The target is an antibiotic biosynthesis monooxygenase from Actinomycetes.

Target sequence: MILRTWTARATPEGVDAYRNYFEVVLLPELRRRPGFRGAYLVAEGDEPVRTLSTLTFWESMASIRGFAGEDVDASVVEPEAQAVLVAFDRTVTHREVLTEAGP

Starting antibody Fv, with VH and VL each numbered sequentially: VH: EVQLVQSGAEVKKPGSSVKVSCKASGGTSRYYIISWVRQAPGQGLEWMGGIILLTGTANYAQKFQGRVTITADESTSTAYMELSSLRSEDTAVYYCARSSVFWLYIDSWGQGTLVTVSS VL: NFMLTQPHSVSESPGKTVTISCTRSSGDIEYIWAYWYQQRPGSAPTTVIYRYNKRPSGVPDRFSGSIDSSSNSASLTISGLKTEDEADYYCQSFDKSERVYVFGGGTKLTVL

Predicted complex (target, then binder):
């Protein structure tokens, strides 16, 4: 299992707008992708700018390549989503999940 | 600045269908949601369904599932709502409404279309 | 999959303050999906509050909103009441699991 992480910065209002977009648009599309296993949208910090990150879980790097294309390290950020952000990373990180546990 | 202009009033018989149009006069954007909200005489607002223009995905209130179809035509900046198997209780003013996937509140309403279902 | 309950009617005198409640029946009321609309007789609705306490451009600052997590409710408060505020008021939320909008039953405000 691979954890794909993308990070951006936004005002508190931009984080709320991105959360709406994530929940209404991105999650339904991600759930249809082969090999998608789950996601979190997380944030830290306070005014005036917060850091937000998407954490998406995938079966394999092949699944991620099917989603992100051949340049797997490039971020997939649509222009409309960019408009609610102060800044965003143009690259993502991938980490192998060594242990997974629920409550 | 944006006007949502709806098609005119209609009188329909029970069992028939109606298709109401909603045209955006100031253009449109793929991140908009176009919703349909109806109001029976003396009653409150009732959300029927909506379409996310970016994905083309329509969602419907459970009460209308199977009877309502919401579509959009980008080339004409027009959305449509079709309601089938009409009954007398479907007599209402039908509003189109615009929101954004970022804020989800309705920022623009059409003028309303009266649909009367009578025998 | 929830209901929003509003009082059927409220009334108050010009210059006074009124509060209209909106209670969610199940699940938590979330501030980012608490919206309020005003509908005058014979007109389409207009937005007066979004994200529980934000006003669109052109809405007077005497319109305000709040959330009370302990009662699972949102409230619309109108201070300095004017006769032009006489209208129906609807709260609205979003059910993110079903991806549907949910309206309250509406409140008729009378300014006496």
């Amino acid at each position: 299992m691979i954890l794909r992480t993308w990070t951006a910065r936004a005002t508190p209002e931009g984080v709320d707008a991105y959360r709406n977009y994530f929940e209404v648009v991105l999650l339904p599309e991600l759930r249809r992708r082969p090999g998608f296993r789950g996601a979190y949208l997380v944030a830290e910090g306070d005014e005036p700018v917060r850091t937000l990150s998407t954490l998406t879980f995938w079966e394999s790097m092949a699944s991620i390549r099917g989603f992100a294309g051949e340049d797997v390290d490039a971020s997939v950020v649509e222009p409309e989503a960019q408009a609610v952000l102060v800044a965003f990373d143009r690259t993502v990180t991938h980490r192998e999940v060594l242990t997974e546990a629920g409550p | 600045e944006v006007q949502l202009v709806q098609s005119g009033a209609e009188v329909k018989k029970p069992g028939s269908s109606v298709k109401v149009s909603c045209k955006a006069s100031g253009g449109t954007s793929r991140y908009y949601i176009i919703s349909w909200v109806r109001q029976a005489p003396g009653q409150g607002l009732e959300w029927m369904g909506g379409i996310i223009l970016l994905t083309g995905t329509a969602n419907y209130a459970q009460k209308f599932q199977g009877r309502v179809t919401i579509t959009a035509d980008e080339s004409t900046s027009t959305a449509y709502m079709e309601l089938s198997s009409l009954r007398s209780e479907d007599t209402a003013v039908y509003y189109c409404a615009r929101s954004s996937v970022f804020w989800l509140y309705i920022d623009s309403w059409g003028q309303g279309t009266l649909v009367t279902v009578s025998s | 999959n929830f209901m929003l309950t509003q009082p059927h009617s409220v009334s108050e005198s010009p210059g006074k303050t009124v509060t209209i409640s909106c209670t969610r029946s199940s699940g938590d009321i979330e501030y980012i999906w608490a919206y309020w609309y005003q509908q005058r007789p014979g007109s389409a609705p207009t937005t007066v509050i979004y994200r529980y306490n934000k006003r669109p451009s052109g809405v007077p600052d005497r319109f305000s909103g709040s959330i009370d997590s302990s009662s699972n409710s949102a409230s619309l408060t109108i201070s300095g009441l004017k006769t032009e505020d006489e209208a129906d008021y609807y709260c609205q939320s979003f059910d993110k699991s079903e991806r549907v909008y949910v309206f309250g039953g509406g409140t008729k405000l009378t300014v006496l």

Every structure and every change in binding described here is computed rather than measured.

Design 1, VH R30E: predicted binding deteriorates sharply versus the parent sequence, here the starting Fv. VH Arg30, in CDR-H1, has no stable contact with the target, yet with glutamate there the complex cannot be modelled reliably. No lost contact explains this, though the new negative charge may be repelled by the target's nearby Glu78 and Glu80. Arg30 stays.

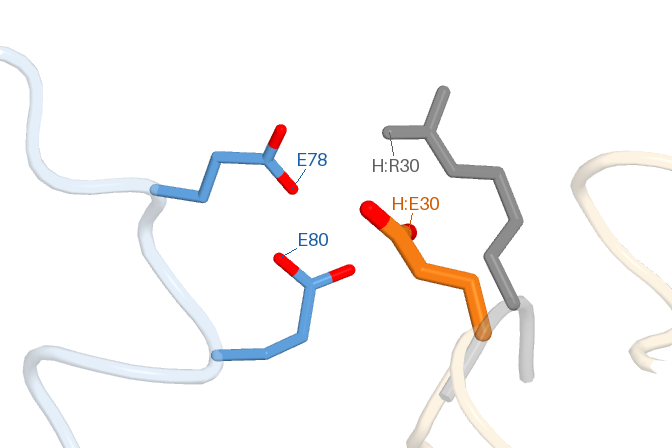
VH R30E is overlaid on the parent pose near target Glu78 and Glu80, with the old side chain in gray, the new one in orange and target residues in blue. Each close-up shows one of several predicted models, with close polar atoms joined by dashes; the description keeps to bonds found in a majority of the models.

For design 2, VL E30R, the predicted effect on binding is essentially null. VL Glu30, in CDR-L1, forms a salt bridge with target Arg19, whereas arginine finds no lasting partner. Elsewhere, VH Leu54 meets target Val25 and VL Trp33 meets target Asp16, while VH Leu104 leaves target Val24. The salt bridge seems either dispensable or offset by such adjustments. The mutation is not carried forward.

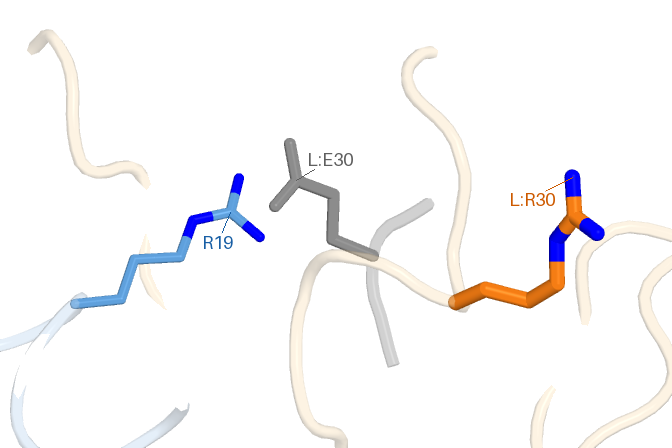
VL E30R is shown beside target Arg19.

Under VL I32W, design 3, the interface is predicted to become much weaker. VL Ile32, in CDR-L1, rests against target Asp16, and the tryptophan variant yields no trustworthy binding mode. The indole is probably too bulky for the space beside this target helix. Ile32 is retained.

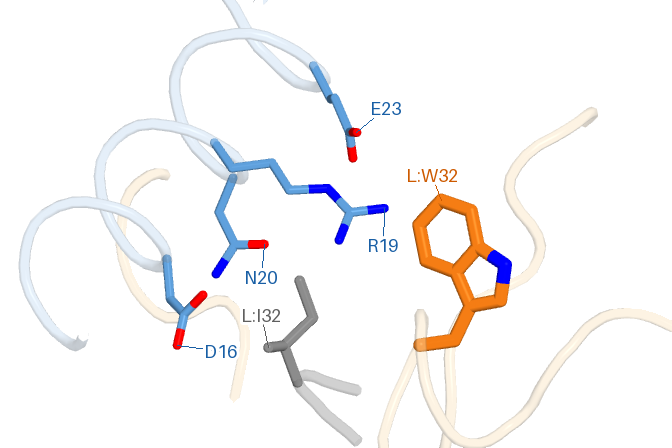
VL I32W is superimposed on the parent pose, with target Asp16, Arg19, Asn20 and Glu23.

Design 4, VH V101T: computed binding falls far below that of the parent sequence. VH Val101, in CDR-H3, shares a backbone-to-backbone hydrogen bond with target Tyr21 and lies against target Val25. With threonine, the placement of the Fv becomes uncertain. The two side chains are nearly the same shape, so the likely cost is a hydroxyl in place of a methyl on a nonpolar surface. Val101 stays.

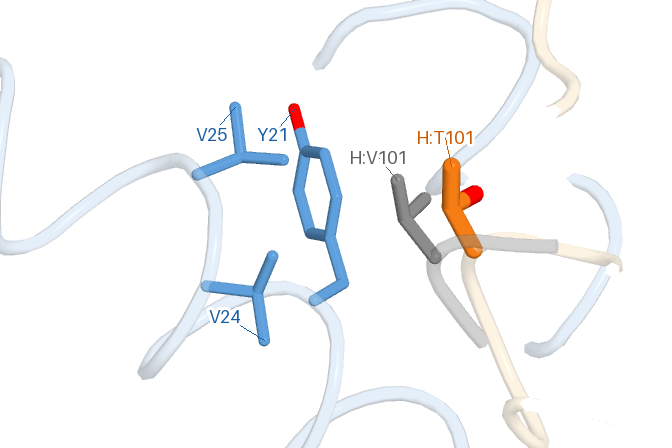
VH V101T is laid over the parent pose beside target Tyr21, Val24 and Val25.

For design 5, VH F102Y, the predicted effect on binding is strongly favorable. VH Phe102, in CDR-H3, nestles among target Ala17, Tyr21, Glu80, Ala81 and Val84, bridging two helical segments, and its backbone hydrogen-bonds to target Asn20. Tyrosine keeps all of this and also reaches target Tyr18. Around it, VH Ser29 gains a hydrogen bond to target Glu80, VH Ile52 meets target Val25, and VH Trp103 meets target Val84. The hydroxyl appears to fill the site more completely while preserving the fit of the ring. This design becomes the parent sequence.

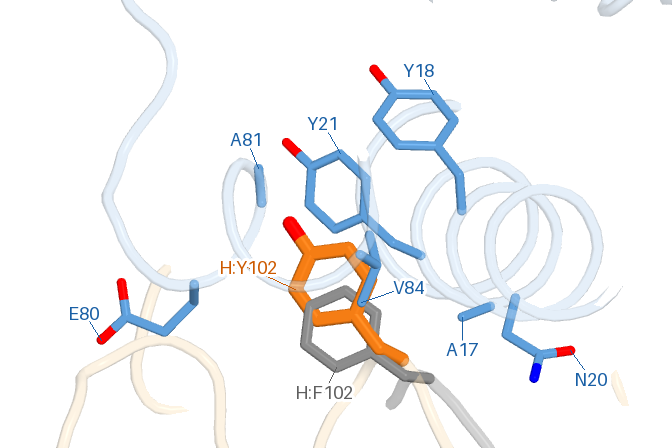
VH F102Y is shown among target Ala17, Tyr18, Asn20, Tyr21, Glu80, Ala81 and Val84.

Under VH Y102R, design 6, the interface is expected to become far weaker. The mutation removes the ring that sits between the target's Ala17 to Tyr21 and Glu80 to Val84 stretches, and no dependable complex emerges. Arginine could in principle pair with target Glu80, but a flexible, charged side chain is presumably a poor substitute for either aromatic ring in this largely nonpolar site. Tyr102 is kept.

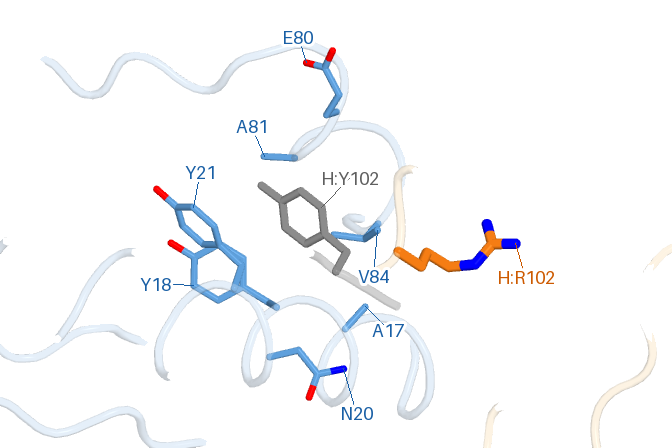
VH Y102R is overlaid on the parent pose, with target residues including Ala17, Tyr21, Glu80 and Val84.

Design 7, VL K96L: predicted binding worsens greatly relative to the parent sequence. VL Lys96, in CDR-L3, sits near the like-charged target Arg19, but it also hydrogen-bonds to target Asn20 and lies along target Glu23, forming a salt bridge. Leucine preserves only the packing against Glu23. Among other shifts, VL Tyr31 loses its hydrogen bond to target Asp16. The lysine's polar interactions seem to outweigh any repulsion, and Lys96 stays.

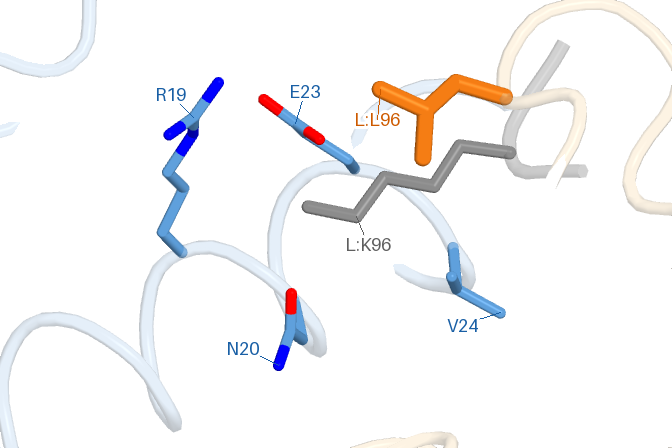
VL K96L is shown with target Arg19, Asn20, Glu23 and Val24.

For design 8, VH T55Y, the computed effect on binding is strongly unfavorable. VH Thr55, in CDR-H2, leans on target Glu29. Tyrosine keeps that contact and adds one with target Val25, so the contacts do not explain the loss. A large ring may simply be hard to accommodate in this loop. Thr55 is retained.

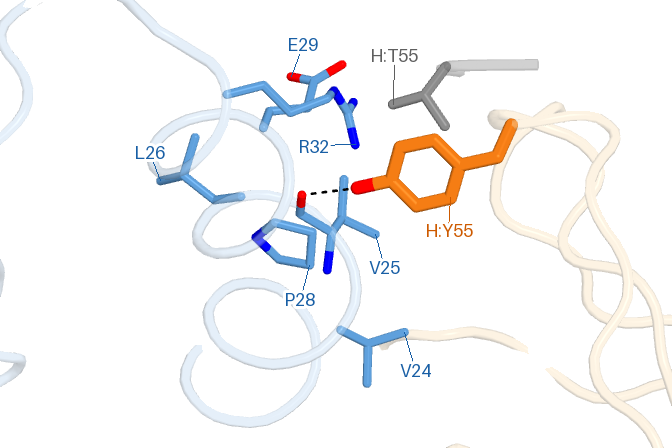
VH T55Y is shown near target residues including Val25, Pro28, Glu29 and Arg32.

Under VH Y31H, design 9, the interface is predicted to become stronger. In the parent sequence, VH Tyr31 of CDR-H1 touches target Tyr21, Glu78 and Glu80. Histidine gives up Tyr21 but stays against both glutamates and hydrogen-bonds to Glu78. VH Tyr102 also gains a hydrogen bond to the backbone of target Ala81, while VH Ile52 parts from target Val25. A smaller ring able to donate a hydrogen bond plausibly suits this acidic patch. The parent sequence now carries VH Y31H/F102Y.

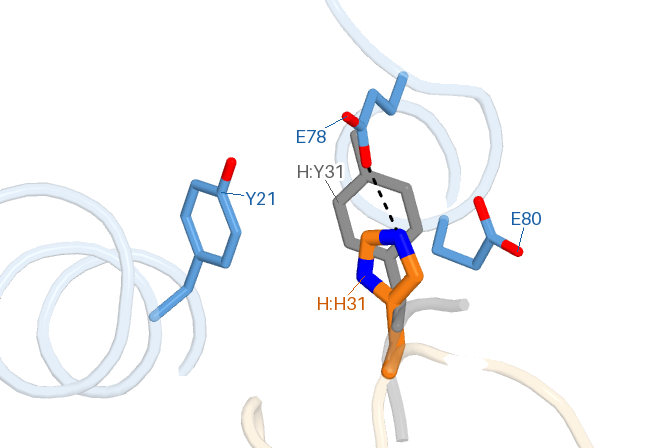
VH Y31H is shown with target Tyr21, Glu78 and Glu80.

Design 10, VH S29E: modelled binding deteriorates steeply versus the parent sequence. VH Ser29, in CDR-H1, now only grazes target Glu80. Glutamate presses against that residue, and the Fv shifts on the target. VH His31 loses its packing against target Glu78 and Glu80 and meets target Val25 instead. Repulsion between carboxylates is a likely cause, consistent with the result for VH R30E next door. Ser29 stays.

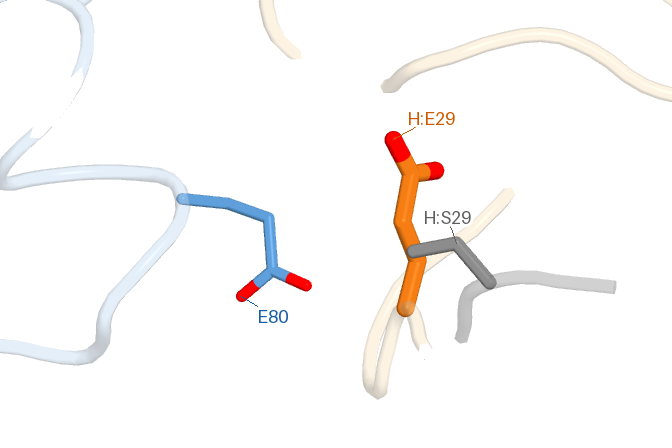
VH S29E is shown beside target Glu80.

For design 11, VH T55S, the predicted effect on binding is highly unfavorable. Serine lacks threonine's methyl group and no longer holds the contact with target Glu29. A new hydrogen bond between VH Tyr102 and target Glu78 does not compensate. Since both a larger and a smaller side chain fare badly, the position seems to prefer threonine's compact, branched shape. Thr55 is kept.

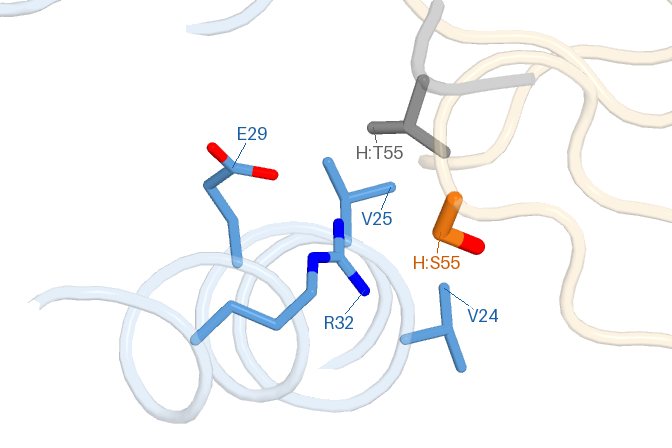
VH T55S is shown with target Val24, Val25, Glu29 and Arg32.

Under VH L104M, design 12, the modelled interface becomes much weaker. VH Leu104, in CDR-H3, covers target Asn20 and Val24, while methionine reaches only Asn20. The backbone hydrogen bond between VH Val101 and target Tyr21 also disappears, as do the packing of VH His31 against target Glu80 and the hydrogen bond from VL Tyr31 to target Asp16. Leucine's branched end may help seat the loop in a way that a flexible, linear chain cannot. Leu104 stays.

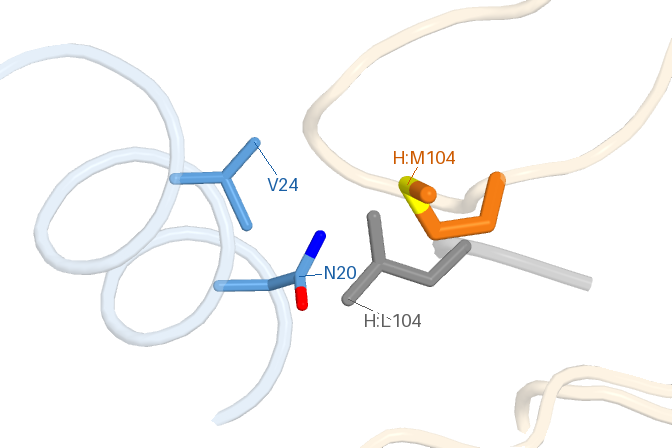
VH L104M is shown beside target Asn20 and Val24.

Design 13, VL R99Q: predicted binding holds roughly steady versus the parent sequence. VL Arg99, in CDR-L3, rests on target Pro28, close to the positive charge of target Arg31. Glutamine loses both the packing and the charge conflict, and hydrogen-bonds to the backbone of target Glu23. These changes appear to cancel, and the parent sequence is unchanged.

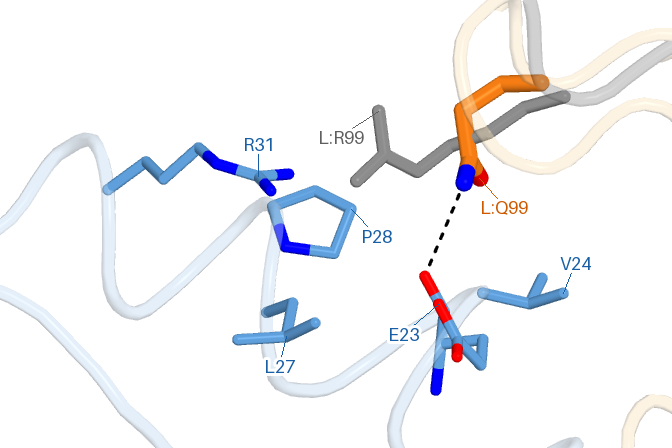
VL R99Q is shown with target Glu23, Val24, Leu27, Pro28 and Arg31.

For design 14, VH L54Y, the expected effect on binding is strongly unfavorable. VH Leu54, in CDR-H2, only brushes target Val25 and Glu78, whereas tyrosine settles against target Glu29. VH Tyr102 gains a hydrogen bond to target Glu78, but VH His31 leaves target Glu80, and the hydrogen bonds from VH Val101 to target Tyr21 and from VL Tyr31 to target Asp16 are lost. Making room for the ring probably disturbs the wider interface. Leu54 is retained.

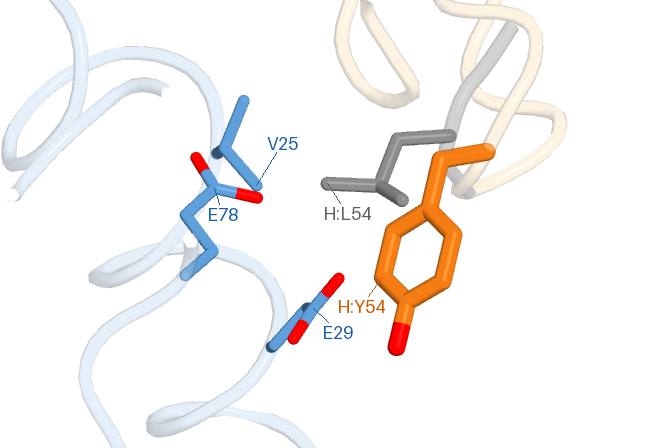
VH L54Y is shown near target Val25, Glu29 and Glu78.

Under VL R51Y, design 15, the interface is predicted to become neither appreciably stronger nor weaker. VL Arg51, in CDR-L2, touches target Glu13 and forms a salt bridge with target Asp16. Tyrosine lies against both and hydrogen-bonds to Asp16, while VL Lys54 picks up a salt bridge with Glu13. VH Tyr102 regains target Tyr18 but loses its hydrogen bond to target Ala81. This acidic pair seems about equally well served by either arrangement. Arg51 stays.

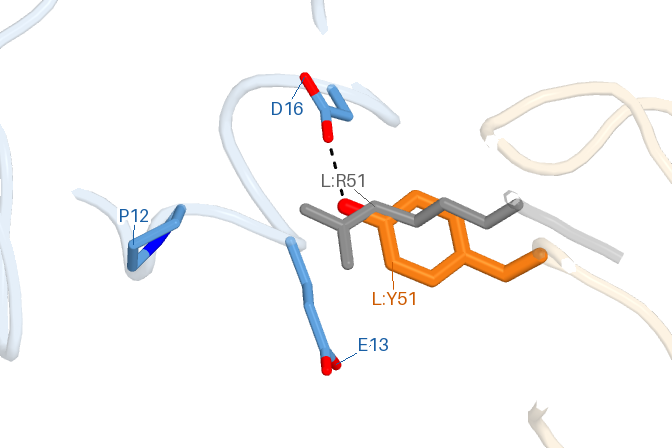
VL R51Y is shown with target Pro12, Glu13 and Asp16.

Design 16, VH W103N: computed binding deteriorates versus the parent sequence. VH Trp103, in CDR-H3, spans target Glu13, Ala17 and Val84, whereas asparagine makes only glancing contact with target Asn20. VH Tyr102 also loses its backbone hydrogen bond to Asn20. VL gains some packing, including Ile32 against target Asn20 and Trp33 against target Val24, but apparently too little to replace the broad indole surface. Trp103 is kept.

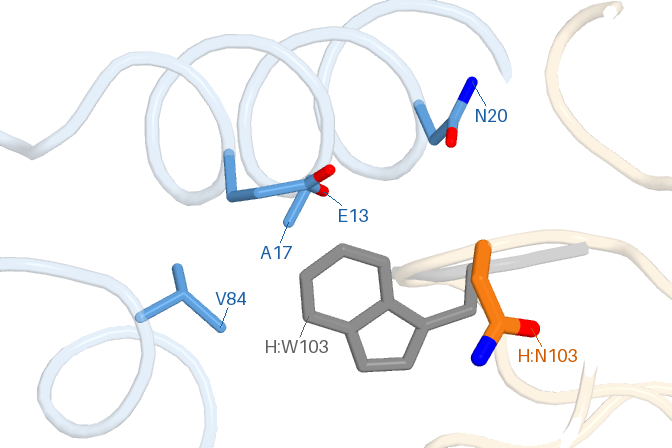
VH W103N is shown with target Glu13, Ala17, Asn20 and Val84.

The best design overall is design 9, carrying VH Y31H/F102Y. Its interface is modelled with confidence, and it is predicted to bind far better than the starting Fv.

Final sequence: VH: EVQLVQSGAEVKKPGSSVKVSCKASGGTSRHYIISWVRQAPGQGLEWMGGIILLTGTANYAQKFQGRVTITADESTSTAYMELSSLRSEDTAVYYCARSSVYWLYIDSWGQGTLVTVSS VL: NFMLTQPHSVSESPGKTVTISCTRSSGDIEYIWAYWYQQRPGSAPTTVIYRYNKRPSGVPDRFSGSIDSSSNSASLTISGLKTEDEADYYCQSFDKSERVYVFGGGTKLTVL

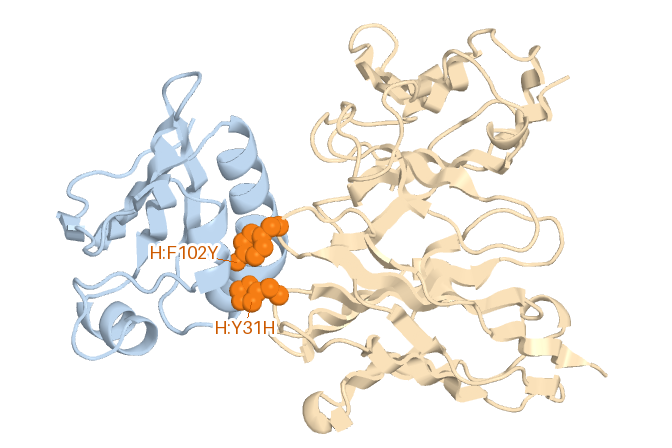
The whole final complex is shown with the target in pale blue, the binder in pale orange and the VH Y31H/F102Y side chains as orange spheres.

The predictions favor a binder that lays CDR-H3 across the target's helical surface at Ala17, Tyr21, Val24, Val25, Ala81 and Val84. At VH 102 they favor an aromatic ring, with tyrosine well ahead of phenylalanine, flanked by nonpolar Val101, broad Trp103 and branched Leu104. Beside target Glu78 and Glu80, they prefer histidine at VH 31, and against target Glu29 they prefer threonine at VH 55. On VL, they favor Ile32 against target Asp16 and Lys96 near target Glu23. VL 30, 51 and 99 look more permissive, accepting arginine, tyrosine and glutamine respectively with little predicted change.

The predictions argue against glutamate at VH 29 or 30, bulky rings at VH 54, VH 55 or VL 32, and trading the nonpolar or aromatic side chains of CDR-H3 for small polar, charged or more flexible ones. An added contact is not enough by itself: the favored mutations keep an existing ring and adjust its size and polar groups to suit the neighboring target surface.